# A nanobody against a Burkholderiaceae PAAR repeat-containing protein

The nanobody covered a surface of strands and adjoining loops on a PAAR repeat-containing protein from Burkholderiaceae. The strands presented valine and methionine side chains, while the loops carried polar and basic groups.

Target sequence: MKRFDIVKGDTTTAGGVVQRGDSGDLLNGREQAYENDPVMCPACGSVGVIKCDGPRHSMTGPDGRQAALSDDLCICKCEPHPKLIASQSTSYTEV

Starting binder sequence: EVQLVESGGGVVQPGGSLRLSCAASGFTVSENAMYWYRQAAGIERELIASIFDDGGTYYVDSVKGRFTISRDNSENTMYLQMNSLRAEDTGLYYCAAVDLERVLSNGGPAILYWGQGTLVTVSS

Modelled complex:
């Protein structure tokens, strides 16, 4: 199955927004996001962080953090935790 | 030590305007995400606006078109311009910030730094 790369500005199933990625790692001009990057979640009013979840090939950035993929978790106050939604379908990992 | 100090609150008539300021120290406004929250009496704090490190902004529906978040990087200060104020905008206004390096270090949910709040009263 395909799991798509996540970039700054991508949303979650609860309407959250990925607020930062790595400025040195661009995907079509947008910063690619990694585990622990912040996600503003208006549904619960908290700022969450990306938690990698599920099968993947290891793909780490310059600081050793794992690259975020579609369906990874936003760890915020919401229950259940929202999932990340990719805004693009051209960059992915086949698992 | 991160400190956030709000100012600019006051009493204003409906339809009026106020500009709130949030002076930051201990981190750089232009490199982090920052937020405005508000709290009406008897209600939990609600997020109303955010500004990203790249200058992008986000607003909840209840303030879109009336409130504008901005920053002045040379003053290390965030602002909230509030226009067309209504009675329901009355409350304590807090700035909040995420120190992105500390989020990365902690590996858990974001840790927010909070100001002390500035009171806005819209009196009909």
């Amino acid at each position: 199955m395909k799991r798509f790369d996540i970039v700054k500005g991508d949303t979650t199933t609860a309407g959250g927004v990925v607020q930062r990625g790595d400025s040195g790692d661009l995907l079509n001009g947008r910063e690619q996001a990694y585990e622990n990057d912040p996600v503003m979640c208006p549904a619960c009013g908290s700022v969450g962080v990306i938690k990698c979840d599920g099968p993947r090939h290891s793909m780490t950035g310059p600081d050793g953090r794992q690259a975020a993929l579609s369906d990874d978790l936003c760890i915020c106050k919401c229950e259940p935790h929202p999932k990340l939604i990719a805004s693009q379908s051209t960059s992915y990992t086949e698992v | 030590e991160v400190q956030l100090v709000e100012s600019g609150g006051g009493v204003v008539q409906p339809g009026g305007s106020l500009r709130l300021s949030c002076a930051a120290s201990g981190f750089t406004v232009s490199e982090n995400a920052m937020y405005w929250y508000r709290q009406a009496a008897g209600i939990e704090r609600e997020l109303i606006a955010s500004i990203f490190d790249d200058g992008g902004t986000y607003y909840v529906d209840s303030v879109k078109g009336r409130f504008t978040i901005s920053r002045d990087n040379s003053e290390n200060t965030m602002y909230l311009q509030m226009n067309s104020l209504r009675a329901e905008d009355t409350g304590l206004y807090y700035c909040a910030a995420v120190d992105l390096e500390r989020v990365l270090s902690n590996g858990g949910p974001a840790i927010l730094y909070w100001g002390q709040g500035t009171l806005v009263t819209v009196s009909s």

All structures and outcomes were computed, and none was measured by experiment. Residues are numbered sequentially along each chain, without an antibody numbering scheme.

In the starting model, binder Y35, L47 and Y58 lay against target M40, while binder V98, A110 and L112 in CDR3 gathered around target V47. In CDR2, D53 and D54 formed salt bridges with target K8, and D53 also paired with target R20. This design served as the first running best.

## 1. F52Y and V103L

Together, F52Y and V103L in the binder were predicted to disfavor binding. F52 had rested against target K8, V17 and Q19, whereas V103 only grazed target N36 and V49. The candidate could not be placed reliably, so its new contacts were unknown, and this comparison could not apportion the loss.

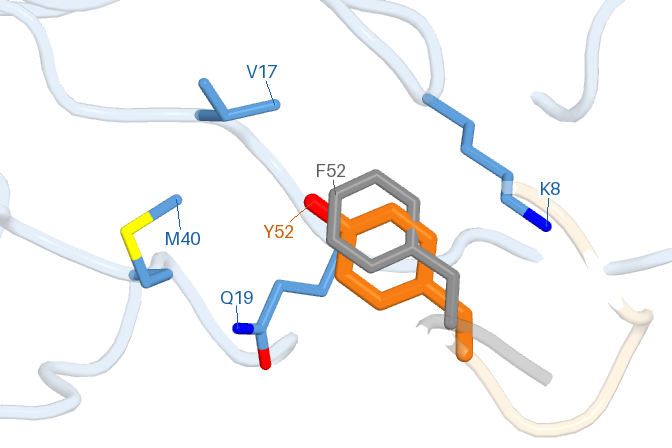
F52Y near target K8, V17, Q19 and M40, with the old side chain in gray, the new one in orange and target residues in blue. Here and below, any dashes link polar atoms that lie close in one sampled model; the text follows the consensus of the predictions, so the two can differ.

## 2. F52Y

With F52Y alone, the binder was modelled as a looser partner. Tyrosine adds only a hydroxyl to the ring that had met target K8, V17 and Q19. That group may have lacked room or a hydrogen-bonding partner, although no dependable pose emerged to show this.

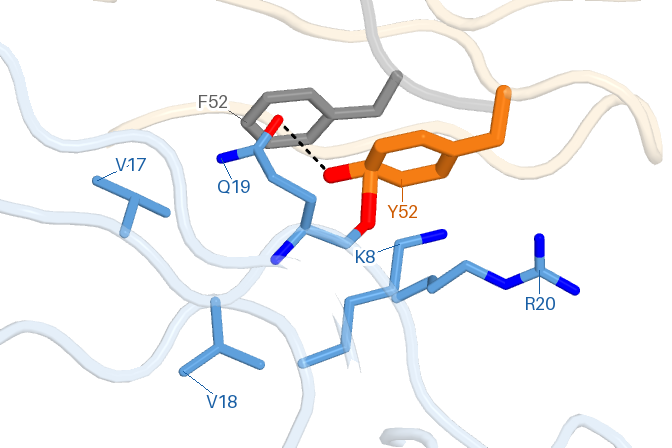
F52Y beside target K8, V17, V18, Q19 and R20.

## 3. G108R and P109L

G108R with P109L weakened predicted binding. Both original CDR3 residues had brushed target V49, and P109 also reached target I75. The candidate's placement was uncertain, but glycine and proline strongly influence backbone shape, so replacing both may have distorted the loop.

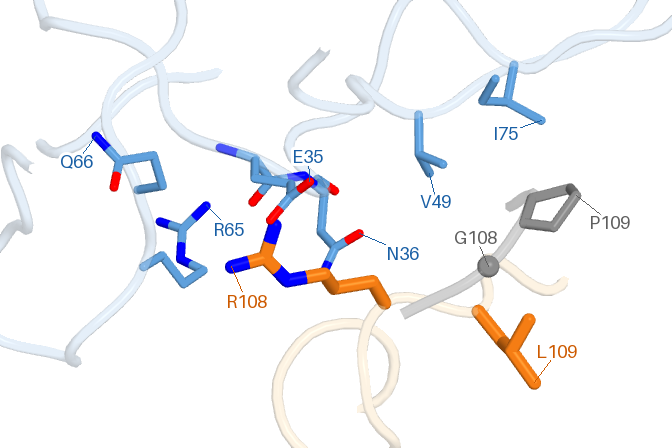
G108R and P109L laid onto the earlier pose, near target N36, V49 and I75.

## 4. V103L

When the binder acquired V103L alone, the complex was computed to be less stable. Valine had made only glancing contact with target N36 and V49. The longer leucine gave no trustworthy pose, leaving the loss unexplained by contacts.

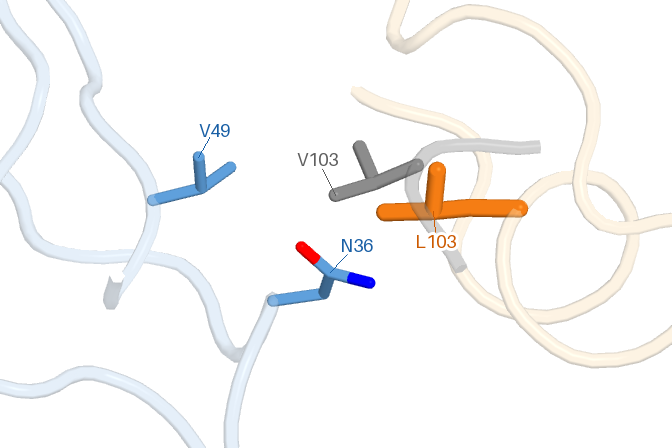
V103L superimposed on the earlier pose, beside target N36 and V49.

## 5. Y35Q and G107S

Between the running best and the Y35Q, G107S candidate, the better predicted binder was the running best. Y35 in CDR1 had hydrogen-bonded to target Q19 and packed against Q19, M40 and V47, while binder G107 skimmed target N36. The new arrangement was unresolved. Loss of the broad aromatic surface was a plausible cause, though the serine could also have contributed.

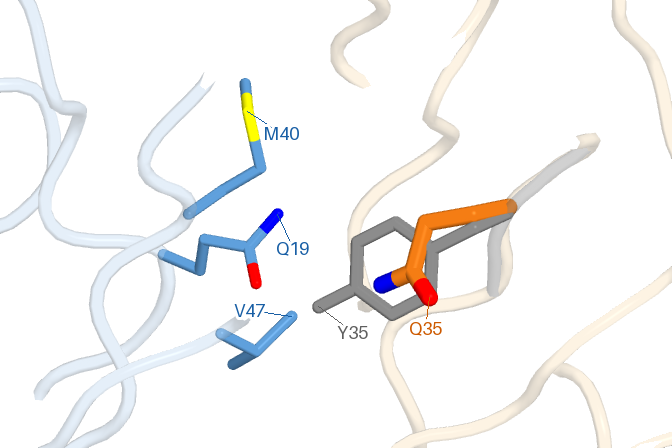
Y35Q laid onto the earlier pose, with target Q19, M40 and V47.

## 6. G56D and V103L

The combination of G56D and V103L was predicted to favor binding. G56 in CDR2 had made no lasting contact, but D56 lay against target K8 and formed a salt bridge with it. L103 packed against target P38 and V49, replacing valine's marginal contacts. The pose shifted, bringing binder F52 onto target P38 and ending the packing of binder Y35 against target Q19.

Since V103L alone had been unfavorable, the aspartate evidently made the difference, probably through charge pairing. Whether leucine helped in the shifted pose remained open. Both mutations entered the running best.

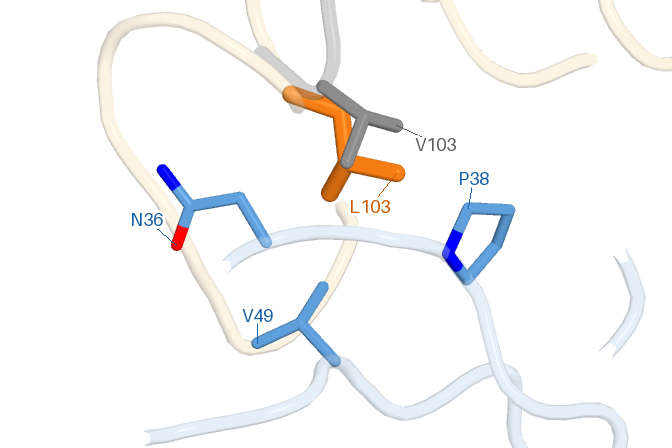
V103L with target N36, P38 and V49.

## 7. L103T and P109W

L103T and P109W made the binder a far looser predicted partner. L103 had covered target P38 and V49, while P109 scarcely reached target I75. No reliable pose was obtained. The short, polar threonine may have given up hydrophobic contact, and tryptophan may have disrupted the loop's shape.

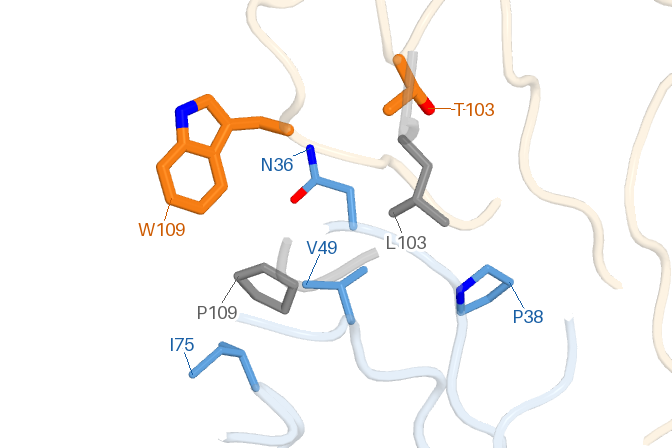
L103T and P109W overlaid on the earlier pose, with target N36, P38, V49 and I75.

## 8. Y58V

Y58V weakened computed binding. This CDR2 tyrosine had spanned target V17 and M40. Valine is hydrophobic but was probably too short to cover both, an inference that the candidate's uncertain placement could not confirm.

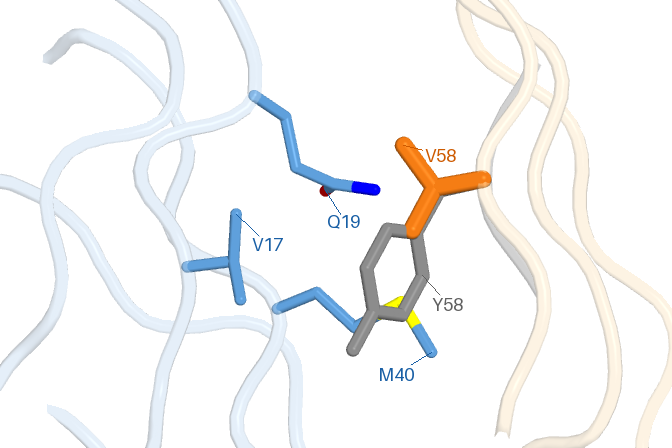
Y58V laid onto the earlier pose, near target V17, Q19 and M40.

## 9. F52Y and D56S

With F52Y and D56S in the binder, the modelled complex was less stable. F52 had packed against target Q19, R20 and P38, and D56 had paired with target K8. The new contacts could not be assigned, but serine cannot form a salt bridge and tyrosine had already been unfavorable alone, so either could have contributed.

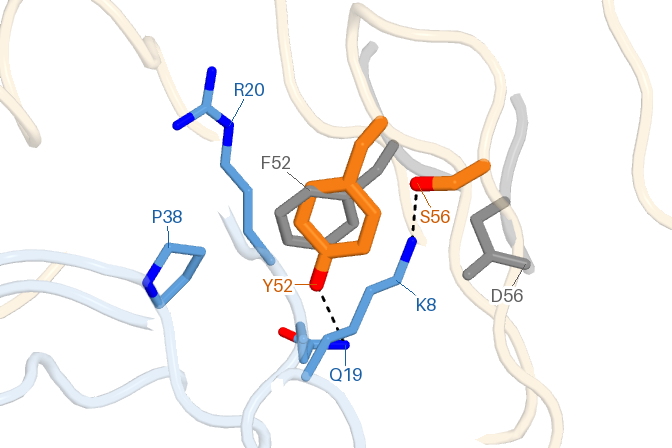
F52Y and D56S with target K8, Q19, R20 and P38.

## 10. I111D

Of the running best and the I111D candidate, the candidate was by far the better predicted binder. I111 in CDR3 had no steady partner, whereas D111 formed a salt bridge with target K77. The carboxylate appeared to give CDR3 an anchor on this basic loop residue.

The pose also shifted. Binder Y35 and Y37 gained packing against target M40, and binder D54 paired with target R20. In exchange, Y35 lost its hydrogen bond to target Q19 and its packing against V47, and Y37 lost its hydrogen bond to the backbone of target G45. The gain may therefore have reflected the whole rearrangement. I111D was carried forward.

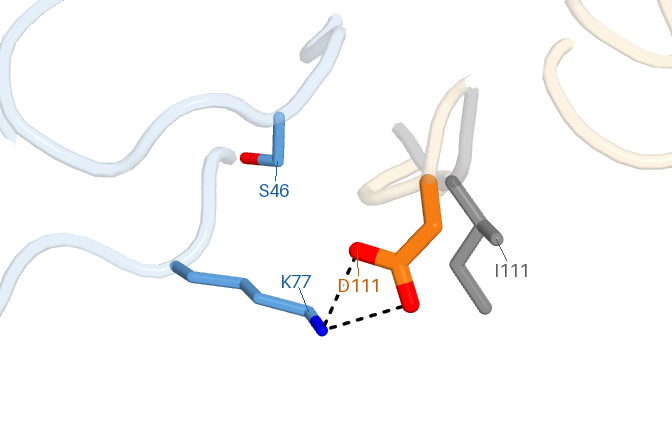
I111D near target S46 and K77, with the old binder laid onto the new pose.

## 11. D54M and A110W

D54M and A110W together favored binding in the prediction. M54 gave up the salt bridge to target R20 and merely brushed that residue. Binder D56 switched from target K8 to R20 and no longer sat near the like charge of binder E31. W110 kept the backbone-to-backbone hydrogen bond that alanine had made with target V47.

Less crowding among the binder's acidic groups may have helped, but neither mutation was tested alone. Both joined the running best.

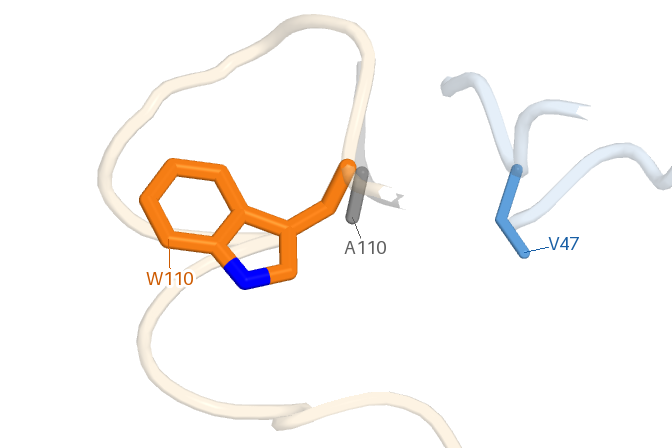
A110W beside target V47.

## 12. L112W

Carrying L112W, the binder was expected to be a much looser partner. L112 had nestled against target M40 and V47. The candidate found no convincing pose, which suggested that the large, rigid indole did not fit where leucine had.

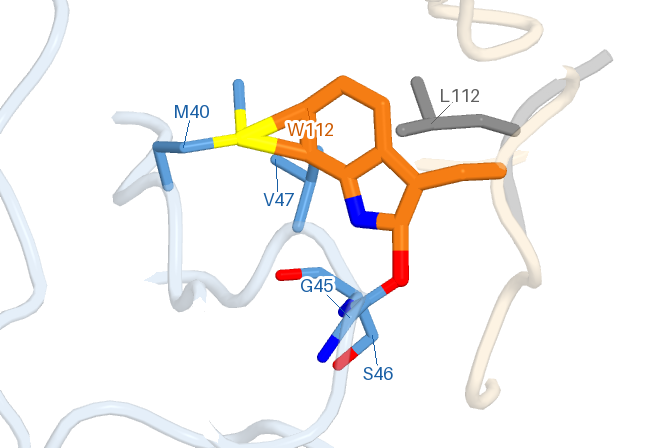
L112W with target M40, G45, S46 and V47.

## 13. D53E

D53E had essentially no effect on predicted binding. Glutamate preserved the salt bridge that aspartate had made with target R20, whose flexible side chain presumably accommodated the extra methylene. The running best kept D53.

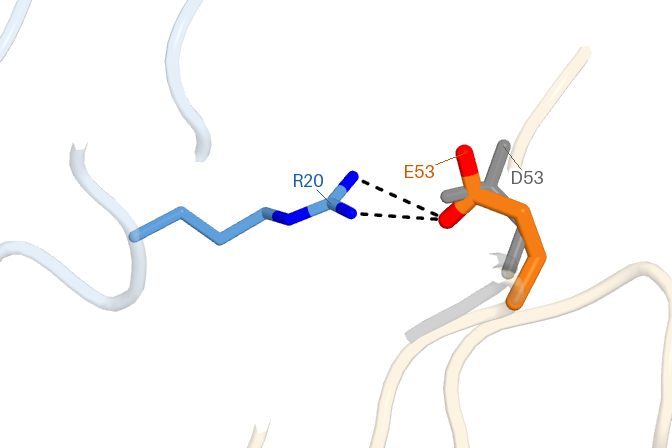
D53E beside target R20.

## 14. D53F and M54E

Once the binder acquired D53F and M54E, the computed complex was far less stable. D53 had paired with target R20, which M54 touched only lightly. The new geometry was uncertain, but phenylalanine could not keep that salt bridge, and an acid at the next position apparently did not compensate.

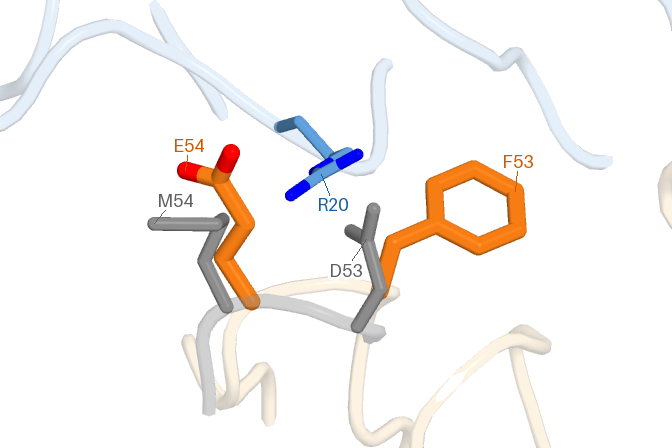
D53F and M54E superimposed on the earlier pose, near target R20.

## 15. M54D and L103V

Set against the M54D, L103V candidate, the running best was much the better predicted binder. The restored D54 made no steady contact, and binder D56 returned from target R20 to K8. L103 had covered target V47, G48 and V49, whereas valine packed against V47 alone. Packing was also lost between binder L104 and target N36, and between binder L112 and target V47. Both the reduced CDR3 coverage and the altered charge pairing may have mattered.

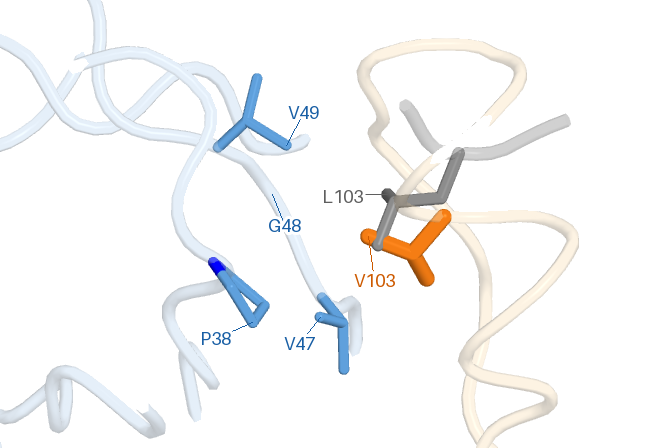
L103V with target P38, V47, G48 and V49.

## 16. Y58R and G108R

Y58R and G108R were predicted to disfavor binding strongly. Y58 had rested on target V17, and G108 had lightly touched target V47, V49 and I75. No pose was well defined. The two arginines probably suited neither these nonpolar neighbors nor a site that already bore positive charges.

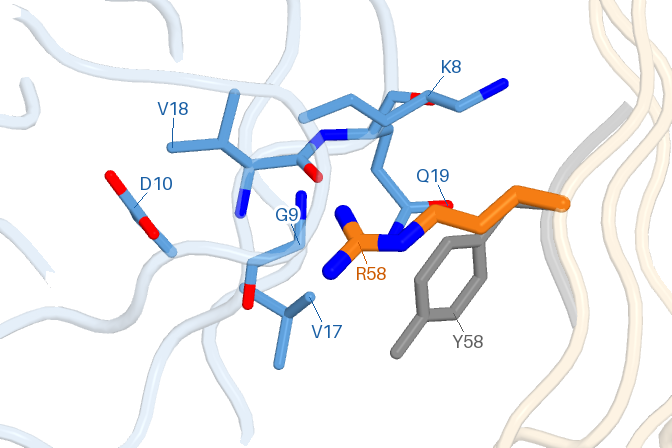
Y58R laid onto the earlier pose, near target K8, D10, V17 and Q19.

## 17. G108A and P109D

G108A with P109D yielded a far looser modelled partner. In the running best, G108 skirted target V47, V49 and I75, and P109 lay against target I75, C76 and K77. The candidate could not be positioned with confidence. Although aspartate might have paired with K77, lost proline packing or reduced backbone freedom at position 108 may have outweighed any attraction.

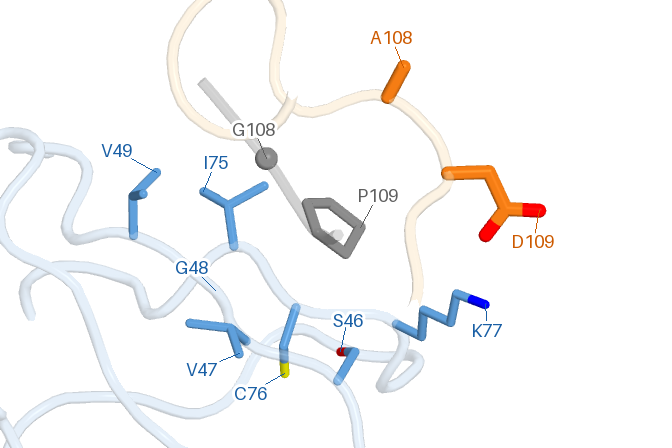
G108A and P109D overlaid on the earlier pose, with target V47, V49, I75, C76 and K77.

## 18. Y35H

Y35H greatly weakened predicted binding. Tyrosine had packed against target M40, whereas histidine made no persistent contact and the binder adopted a different pose. Taken with the earlier candidate containing Y35Q, this suggested that a smaller, more polar side chain could not seat the binder as tyrosine did.

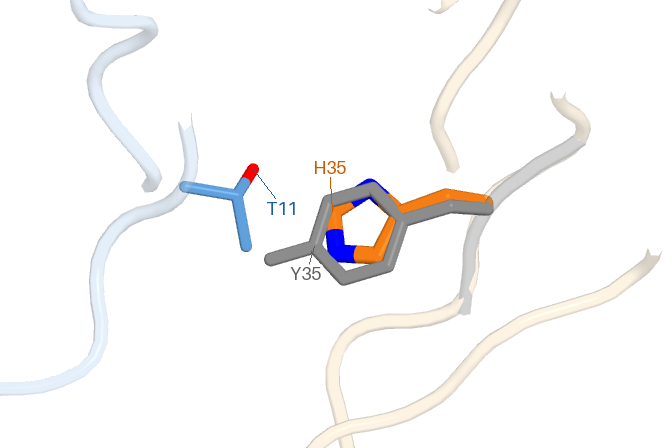
Y35H near target T11, with the old binder laid onto the new pose.

## 19. F52N and M54W

With F52N and M54W, the complex was predicted to be much less stable. F52 had covered target Q19, R20 and P38, while M54 only grazed R20. No credible pose resulted. Asparagine probably could not replace the ring's packing, although the added bulk at position 54 may have shared responsibility.

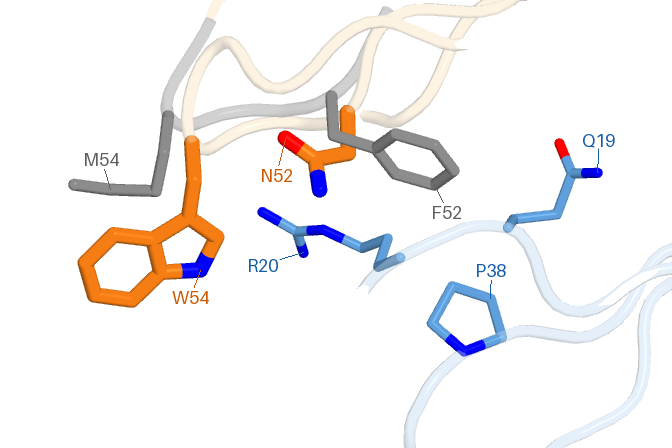
F52N and M54W laid onto the earlier pose, with target Q19, R20 and P38.

## The final design and the target's preferences

The best design overall was candidate 11, which carried D54M, G56D, V103L, A110W and I111D. It was predicted to bind far better than the start, and its interface was modelled with confidence.

Final binder sequence: EVQLVESGGGVVQPGGSLRLSCAASGFTVSENAMYWYRQAAGIERELIASIFDMGDTYYVDSVKGRFTISRDNSENTMYLQMNSLRAEDTGLYYCAAVDLERLLSNGGPWDLYWGQGTLVTVSS

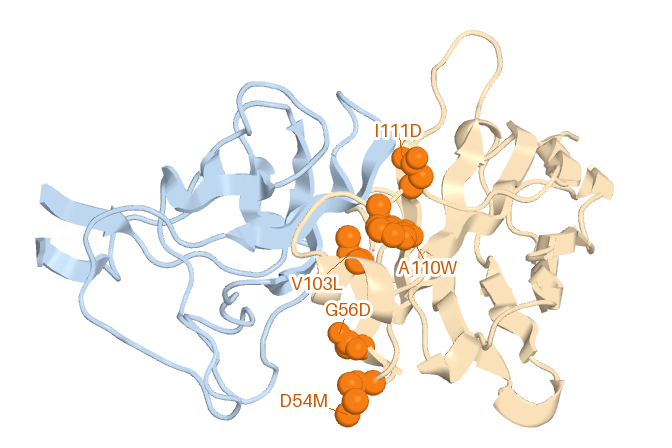
The whole final complex, with the target in pale blue, the binder in pale orange and side chains that differ from the start as orange spheres.

Over the target's strands, the predictions favored aromatic and aliphatic side chains of matching size. Binder Y35, Y37, L47 and L112 surrounded target M40, binder V98, L103 and L112 covered target V47, and binder Y58 rested on target V17. Binder F52 reached across target Q19, R20 and P38. Leucine at 103 was favored only in the company of other mutations, as were M54 and W110.

At the target's basic loops, the predictions favored well-placed acids. Binder D53 and D56 paired with target R20, with glutamate serving about equally at 53, and binder D111 paired with target K77 beside the packing of binder P109. Hydrogen bonds completed the interface, from binder S50 to target Q19 and from the backbones of binder T57, L104 and W110 to target K8, N36 and V47, respectively.

The predictions disfavored smaller side chains at binder positions 35 and 58, a hydroxyl on the ring at 52 and tryptophan at 112. Paired mutations that removed the acid at 53 or replaced G108 or P109 also fared poorly. Extra negative charge was not sufficient in itself: acids appeared to help where they reached a basic partner without sacrificing packing or loop shape.